User: An isoleucine in a target loop sits among several side chains of a nanobody, and I want to understand the site around it. The target is a helicase-associated domain-containing protein from Flavobacteriaceae.

Target sequence: MIHPQIKKSFLWSHFDFTNPQHRYVLSLAMQFGWSKIHPITGKQVADLGALDKWLKGKSKIGQSPVLKPLMEMTPTETSRIIVALENMVAKKHEA

Starting nanobody: QVQLQESGGGLVQAGGSLRLSCAASGSINGAYDVGWYRQAPGKEREFVAAIDGEGNTDYRDSVKGRFTISRDNAKNTVYLQMNSLKPEDTAVYYCVALRQNSGGERLYWGQGTQVTVSS

Predicted starting complex, target first:
Amino acid sequence: MIHPQIKKSFLWSHFDFTNPQHRYVLSLAMQFGWSKIHPITGKQVADLGALDKWLKGKSKIGQSPVLKPLMEMTPTETSRIIVALENMVAKKHEA
Amino acid sequence: QVQLQESGGGLVQAGGSLRLSCAASGSINGAYDVGWYRQAPGKEREFVAAIDGEGNTDYRDSVKGRFTISRDNAKNTVYLQMNSLKPEDTAVYYCVALRQNSGGERLYWGQGTQVTVSS
Repeated sequence: MIHPQIKKSFLWSHFDFTNPQHRYVLSLAMQFGWSKIHPITGKQVADLGALDKWLKGKSKIGQSPVLKPLMEMTPTETSRIIVALENMVAKKHEA
Repeated sequence: QVQLQESGGGLVQAGGSLRLSCAASGSINGAYDVGWYRQAPGKEREFVAAIDGEGNTDYRDSVKGRFTISRDNAKNTVYLQMNSLKPEDTAVYYCVALRQNSGGERLYWGQGTQVTVSS
């Protein structure tokens, strides 16, 4: 699955496609509504810009419990942000 | 500016093969997505294939198994290998690149190369 990308050194949401935790993070971001249409493929993909702001603590709707690039997180740290994203998705569906 | 130059189009009999190339110049660097679109007479331009900076690919369903997109980072070139060609593949094929930076996303299009598949 192809995702839009800004220069990798500047995006904290840059991810490892082979890492299943990273893929799940992207899936949760999309379920929450951080999604966009890829300009070439026309397929729906995660909005890496929105996720980047959340990871950096710069989103107005809240922030990640782990303030570092996704590529630098341990599996335990990644699990913590997964739980946070799961809770965000669950709360959105309670409306 | 980004400039894309397609090559490799031509006339081929059904069942044949062609390899299209898309050479990029200018300010296209590293991590960008490149793809192919095509447009037949009287039809809308349609997606064919795409490849990202990590080598992940997507294909239109009707070309899966027959077409292969690949990239050669050393040559700054993307290829579309087209096998088992059908008259329905006749079209002008356009290379398209997505450049992403802090200012946003932009698409750049090549001029197109004609592919004609005779029965």

Model: That is target Ile40, surrounded by binder Tyr37, Phe47, Val96 and Leu98. Numbering runs sequentially along each chain, without an antibody scheme. Every structure here, and every gain, loss or lack of change, is computed rather than measured. Each candidate is compared with the parent sequence, the best design up to that point.

User: What happens on changing binder isoleucine 51 to asparagine?

Model: Ile51, in CDR2, has no steady contact with the target. The edit is expected to hurt, and the binder can no longer be placed reliably. Contacts don't explain this, though isoleucine may support the nanobody's own fold.

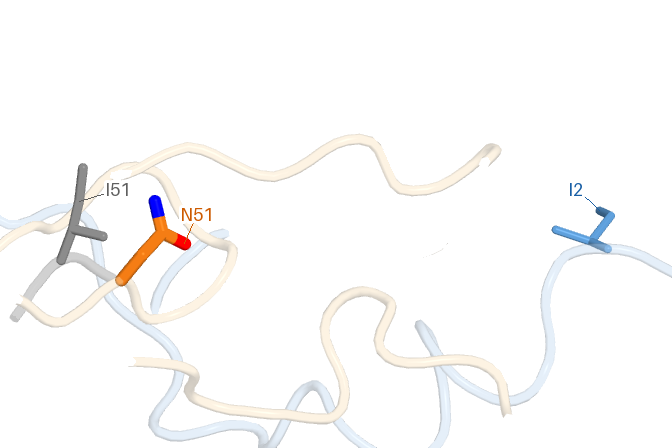
Isoleucine 51 to asparagine, with the old side chain in gray, the new one in orange and target Ile2 in blue. Dashes in these pictures mark polar contacts in a single prediction; a bond that most other predictions lack is treated as absent in the text.

User: And leucine 107 to isoleucine?

Model: Leu107, in CDR3, rests against target Pro39. This edit is expected to hurt. No dependable arrangement of the complex emerges; perhaps branching nearer the backbone spoils the fit against the proline ring.

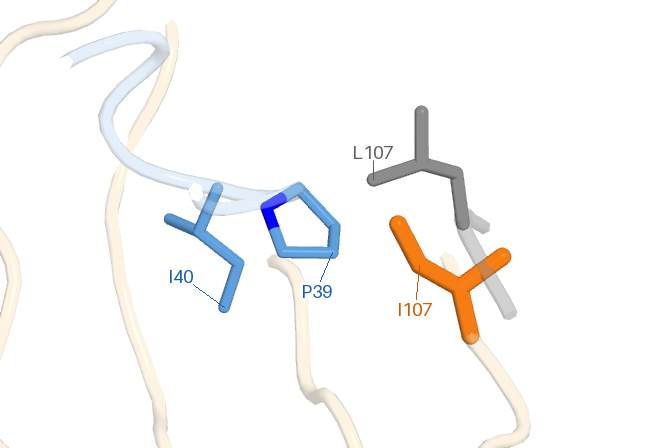
Leucine 107 to isoleucine, with target Pro39 and Ile40.

User: What about aspartate 58 to leucine?

Model: Asp58, in CDR2, lies against target Lys43 and forms a salt bridge with it. Leucine is expected to hurt. The binding geometry becomes uncertain, plausibly because a neutral side chain cannot pair with the lysine's charge.

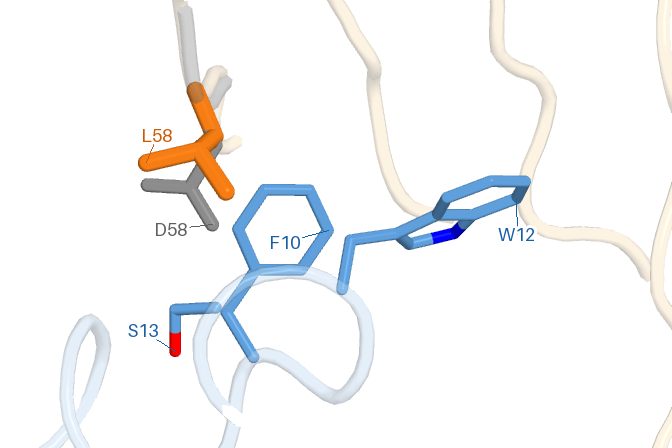
Aspartate 58 to leucine, with the old binder laid onto the new pose and target Phe10, Trp12 and Ser13 drawn.

User: How does leucine 98 to histidine fare?

Model: Leu98, in CDR3, touches target Pro39 and Ile40, and the edit is expected to hurt. This candidate has no convincing placement. A flat, polar ring is probably a poor match for those two nonpolar residues.

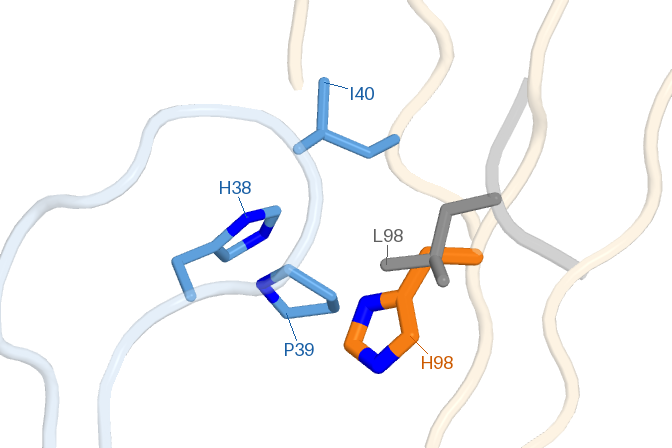
Leucine 98 to histidine, with target His38, Pro39 and Ile40.

User: Suppose the edit is leucine 107 to tryptophan?

Model: Exchanging the leucine beside target Pro39 is again expected to hurt, and it leaves the pose in doubt. Since isoleucine also does worse, the position seems to need leucine's shape as well as its hydrophobicity.

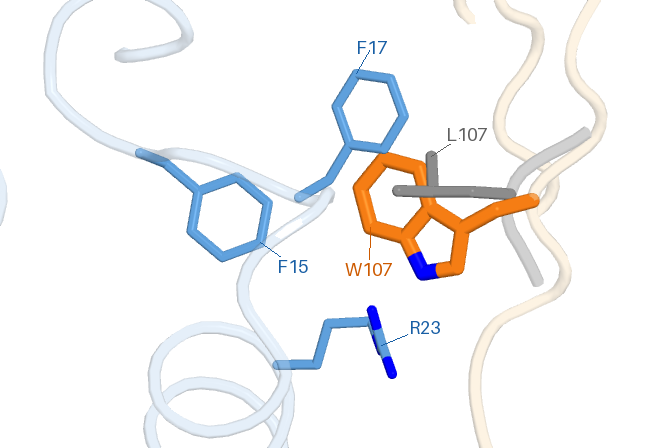
Leucine 107 to tryptophan, with the old binder overlaid on the new pose and target Phe15, Phe17 and Arg23 drawn.

User: And aspartate 58 to alanine?

Model: This takes away the acidic partner of target Lys43 and is expected to hurt. The complex cannot be modelled with confidence. Small alanine and larger leucine both fall short, which points toward the missing charge.

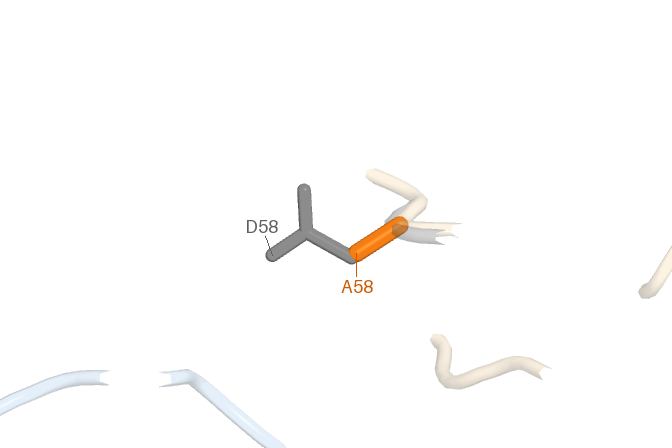
Aspartate 58 to alanine, with the old binder laid onto the new pose and no target residue near enough to draw.

User: What does serine 102 to aspartate do?

Model: Ser102, in CDR3, makes no lasting target contact. Aspartate is expected to help. It forms a salt bridge with target Lys56, the pose shifts, and binder Ala31 meets target His14. The charge pair likely anchors CDR3 to a target helix. This candidate becomes the parent sequence.

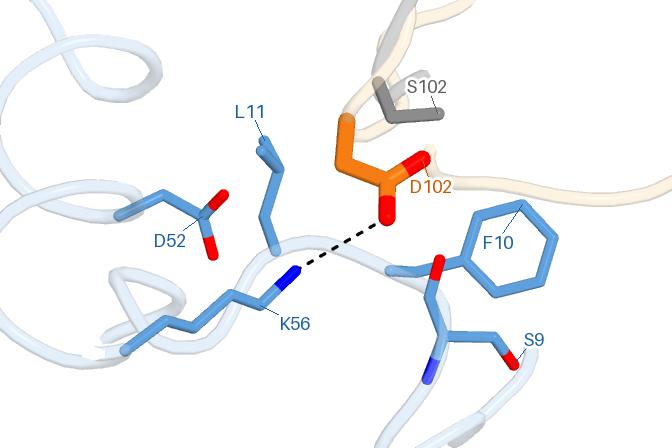
Serine 102 to aspartate, with the old binder overlaid on the new pose and target Ser9, Leu11, Asp52 and Lys56 drawn.

User: What about the binder's aspartate 52 to methionine?

Model: That CDR2 aspartate has no consistent partner on the target. The edit is expected to help. Met52 settles against target His38, while binder Glu54 gains contact with target Phe17 and binder Leu107 with target Ile40. A long, flexible, nonpolar side chain probably covers the histidine ring as aspartate cannot. Met52 joins Asp102 in the parent sequence.

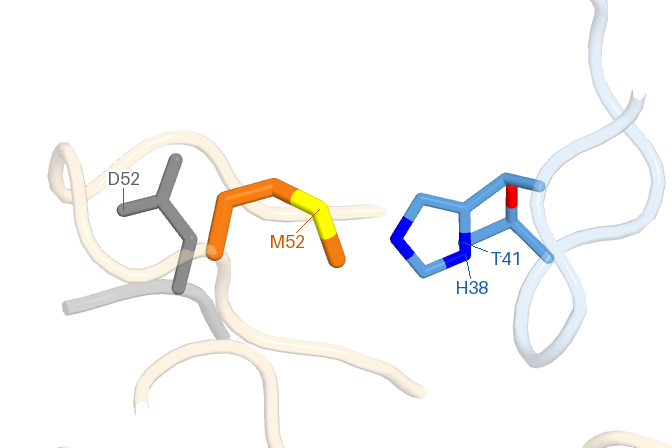
Binder aspartate 52 to methionine, with target His38 and Thr41.

User: And asparagine 56 to serine?

Model: Asn56, in CDR2, leans on target Phe17. Serine is expected to make little difference. It touches the same ring, suggesting that the amide is dispensable. The parent sequence keeps asparagine.

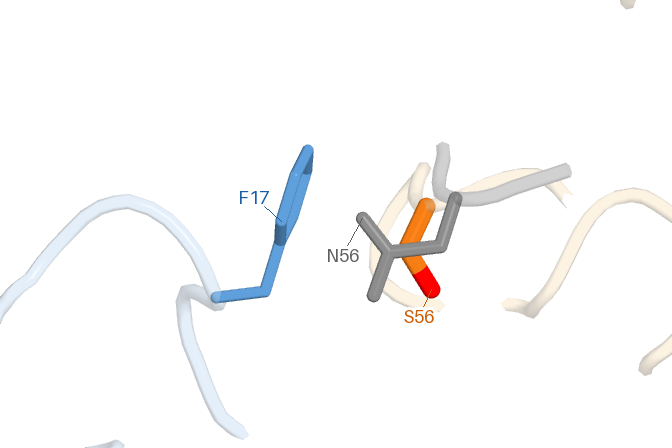
Asparagine 56 to serine, with target Phe17.

User: How about glutamate 54 to glycine?

Model: Glu54, in CDR2, lies against target Phe15 and Phe17. The change is expected to help. Gly54 makes a backbone-to-backbone hydrogen bond with target Phe17, and binder Asp102 gains another with target Ser9. Glycine's small size and flexibility may let the main chains approach more closely. The edit is carried into the parent sequence.

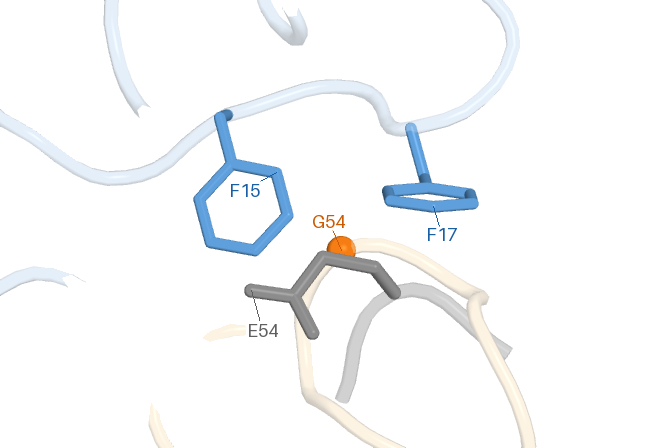
Glutamate 54 to glycine, with target Phe15 and Phe17.

User: What follows from aspartate 102 to isoleucine?

Model: Asp102 touches target Ser9, bonds to its backbone and pairs with target Lys56. Isoleucine is expected to hurt badly. It only grazes target Lys8, Ser9, Leu11, Asp52 and Lys56, presumably because a hydrocarbon side chain offers little to this largely polar patch.

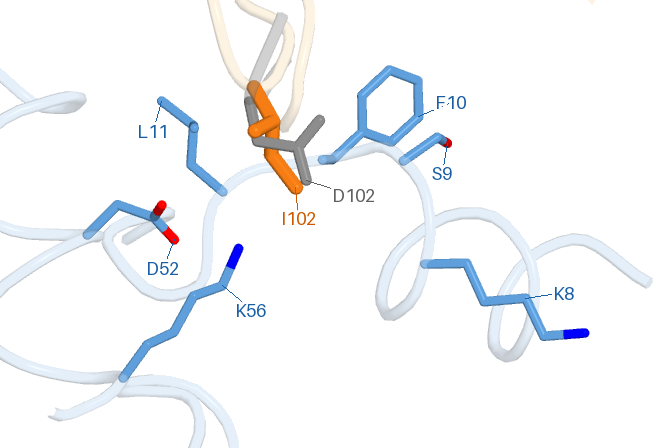
Aspartate 102 to isoleucine, with target Lys8, Ser9, Leu11, Asp52 and Lys56.

User: And aspartate 33 to isoleucine?

Model: Asp33, in CDR1, sits against target His38 and hydrogen bonds to it. This edit is expected to hurt a great deal. The binder's position becomes unreliable, and the loss of a polar partner for the histidine is a likely cause.

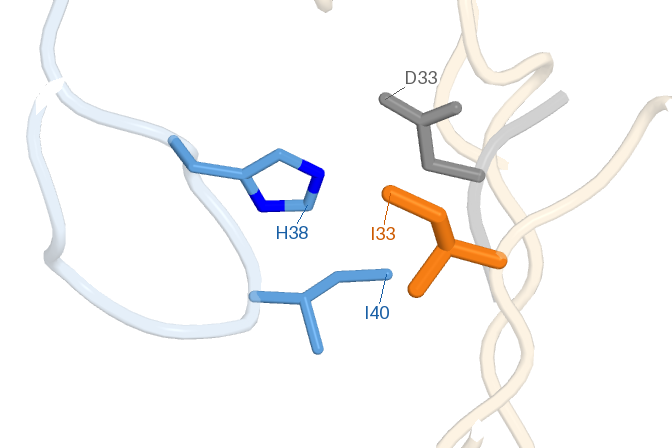
Aspartate 33 to isoleucine, with target His38 and Ile40.

User: What about glycine 54 to valine?

Model: Gly54 bonds to the backbone of target Phe17, and valine is expected to hurt. It touches target Phe15 and Phe17, but that hydrogen bond disappears, as does the one between binder Asp102 and target Ser9. As with glutamate, side-chain contact seems a poor trade for backbone pairing.

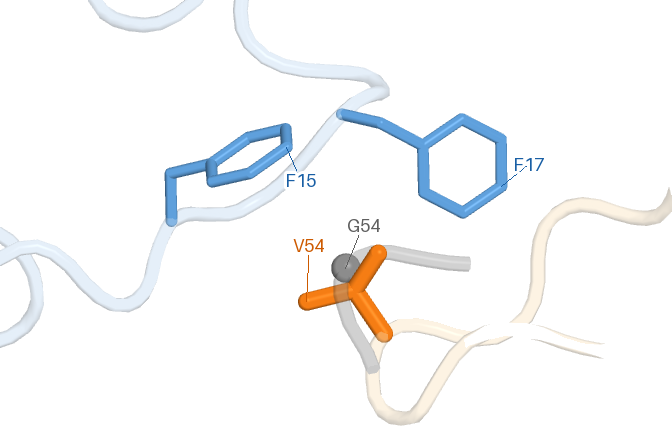
Glycine 54 to valine, with target Phe15 and Phe17.

User: How does aspartate 33 to asparagine compare?

Model: Asp33 is the hydrogen-bonding neighbour of target His38. Asparagine is expected to hurt severely, although it keeps both the bond and the packing. The contacts therefore don't explain the loss. Asparagine and isoleucine both lack a negative charge, so that may be what matters beside this histidine.

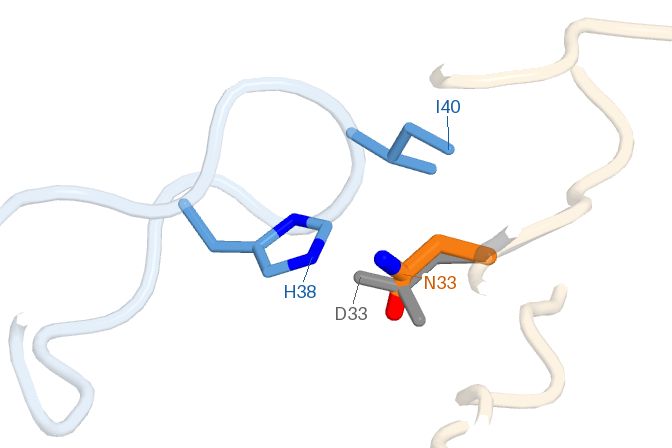
Aspartate 33 to asparagine, with target His38 and Ile40.

User: And aspartate 102 to glutamate?

Model: Asp102 engages target Ser9 and Lys56. Lengthening it is expected to neither help nor hurt appreciably. Glu102 forms salt bridges with target Lys56 and Lys58, but gives up the Ser9 contacts and approaches the like charge of target Asp52. These effects may cancel, and the parent sequence retains aspartate.

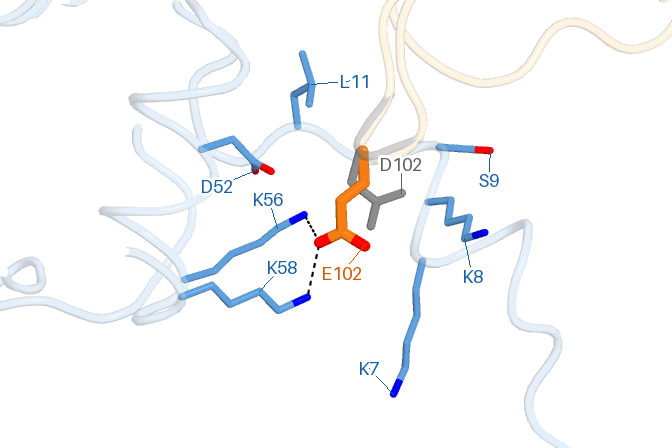
Aspartate 102 to glutamate, with target Ser9, Asp52, Lys56 and Lys58.

User: What does leucine 98 to isoleucine do?

Model: Leu98 fits against target Pro39 and Ile40, and its isomer is expected to hurt. Ile98 still touches both, but binder Leu107 loses target Pro39, and binder Asp102 loses its backbone bond to target Ser9 and its salt bridge to target Lys56. The altered shape may displace the rest of CDR3.

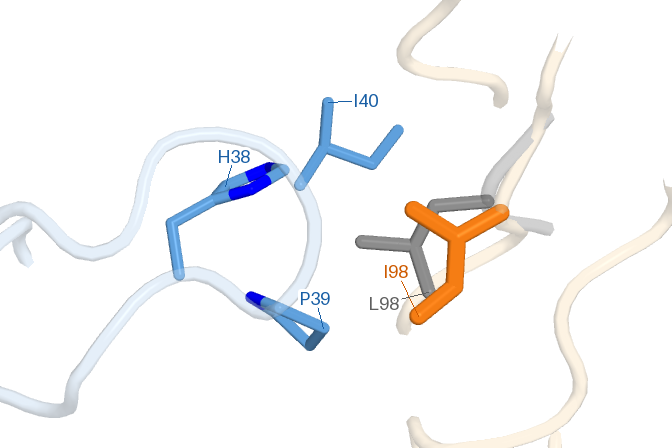
Leucine 98 to isoleucine, with target His38, Pro39 and Ile40.

User: How about valine 34 to phenylalanine?

Model: Val34, in CDR1, only brushes target Ile40. The edit is expected to be roughly neutral. Phenylalanine's contact is just as faint, so the added bulk apparently contributes little to the interface. Valine stays.

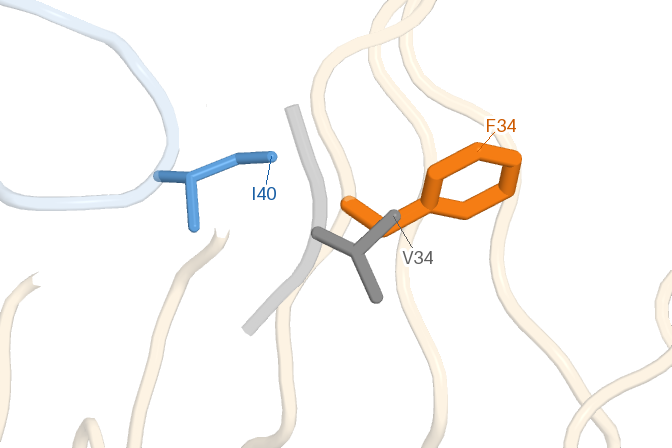
Valine 34 to phenylalanine, with target Ile40.

User: And aspartate 58 to tryptophan?

Model: Asp58 pairs with target Lys43, and tryptophan is expected to hurt. The ring lies against target Thr41 and Lys43, and binder Gly30 gains a backbone hydrogen bond to target His14, but the salt bridge is gone. Taken with leucine and alanine, this suggests that charge is worth more here than added surface.

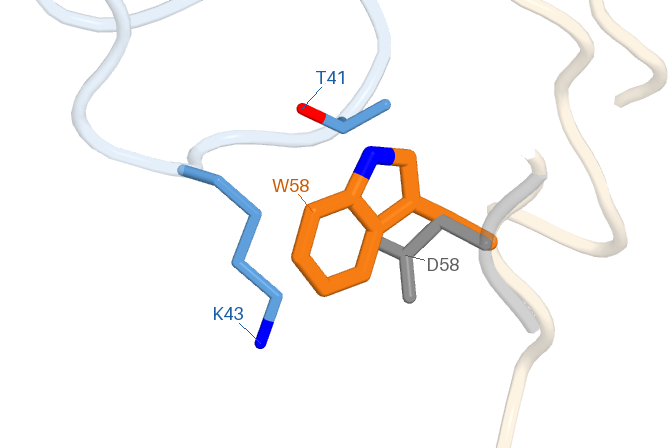
Aspartate 58 to tryptophan, with target Thr41 and Lys43.

User: What about aspartate 102 to methionine?

Model: Asp102 links CDR3 to target Ser9 and Lys56. Methionine is expected to hurt greatly. It finds no stable target contact, and new packing between binder Glu105 and target Lys36 does not compensate. Serine, isoleucine and methionine all trail aspartate while glutamate matches it, so negative charge appears to be the requirement.

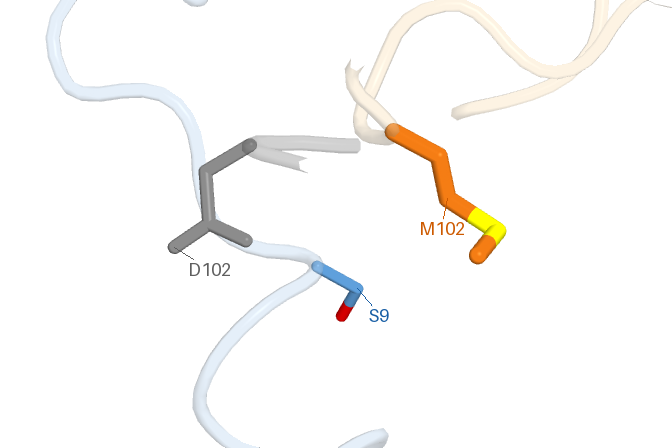
Aspartate 102 to methionine, with the old binder laid onto the new pose and target Ser9 drawn.

User: Which candidate ranks highest overall?

Model: The one combining serine 102 to aspartate, aspartate 52 to methionine and glutamate 54 to glycine. It is predicted to be far better than the start, and its interface is modelled with confidence.

Its sequence: QVQLQESGGGLVQAGGSLRLSCAASGSINGAYDVGWYRQAPGKEREFVAAIMGGGNTDYRDSVKGRFTISRDNAKNTVYLQMNSLKPEDTAVYYCVALRQNDGGERLYWGQGTQVTVSS

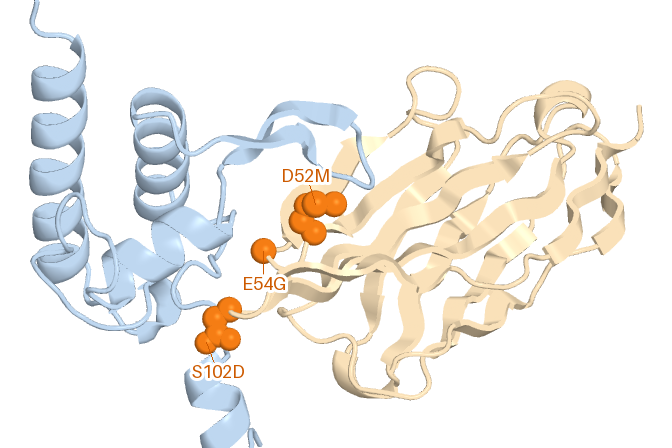
The whole final complex, with the target in pale blue, the binder in pale orange and side chains that differ from the start as orange spheres.

User: So what does this target want from a binder?

Model: The predictions favor a hydrophobic cradle for target Pro39 and Ile40, made from binder Tyr37 and Phe47 in the framework and Val96, Leu98 and Leu107 in CDR3. Tyr37 also hydrogen bonds to the Ile40 backbone. Of these, only the leucines are varied, and both outrank their replacements.

Around that core, they favor acidic binder residues: Asp33 for target His38, Asp58 for target Lys43, and aspartate or glutamate at 102 for target Lys56. Binder Glu105 also pairs with target Lys36, though no edit tests it. In CDR2, they favor methionine at 52 against target His38 and glycine at 54 for backbone pairing with target Phe17. Binder positions 34 and 56 each tolerate the one alternative tried.

The predictions argue against removing the charge at binder positions 33, 58 or 102, reshaping either leucine, adding bulk at 54, or putting asparagine in place of Ile51. Even swaps as conservative as aspartate to asparagine or leucine to isoleucine can be costly at this modelled interface.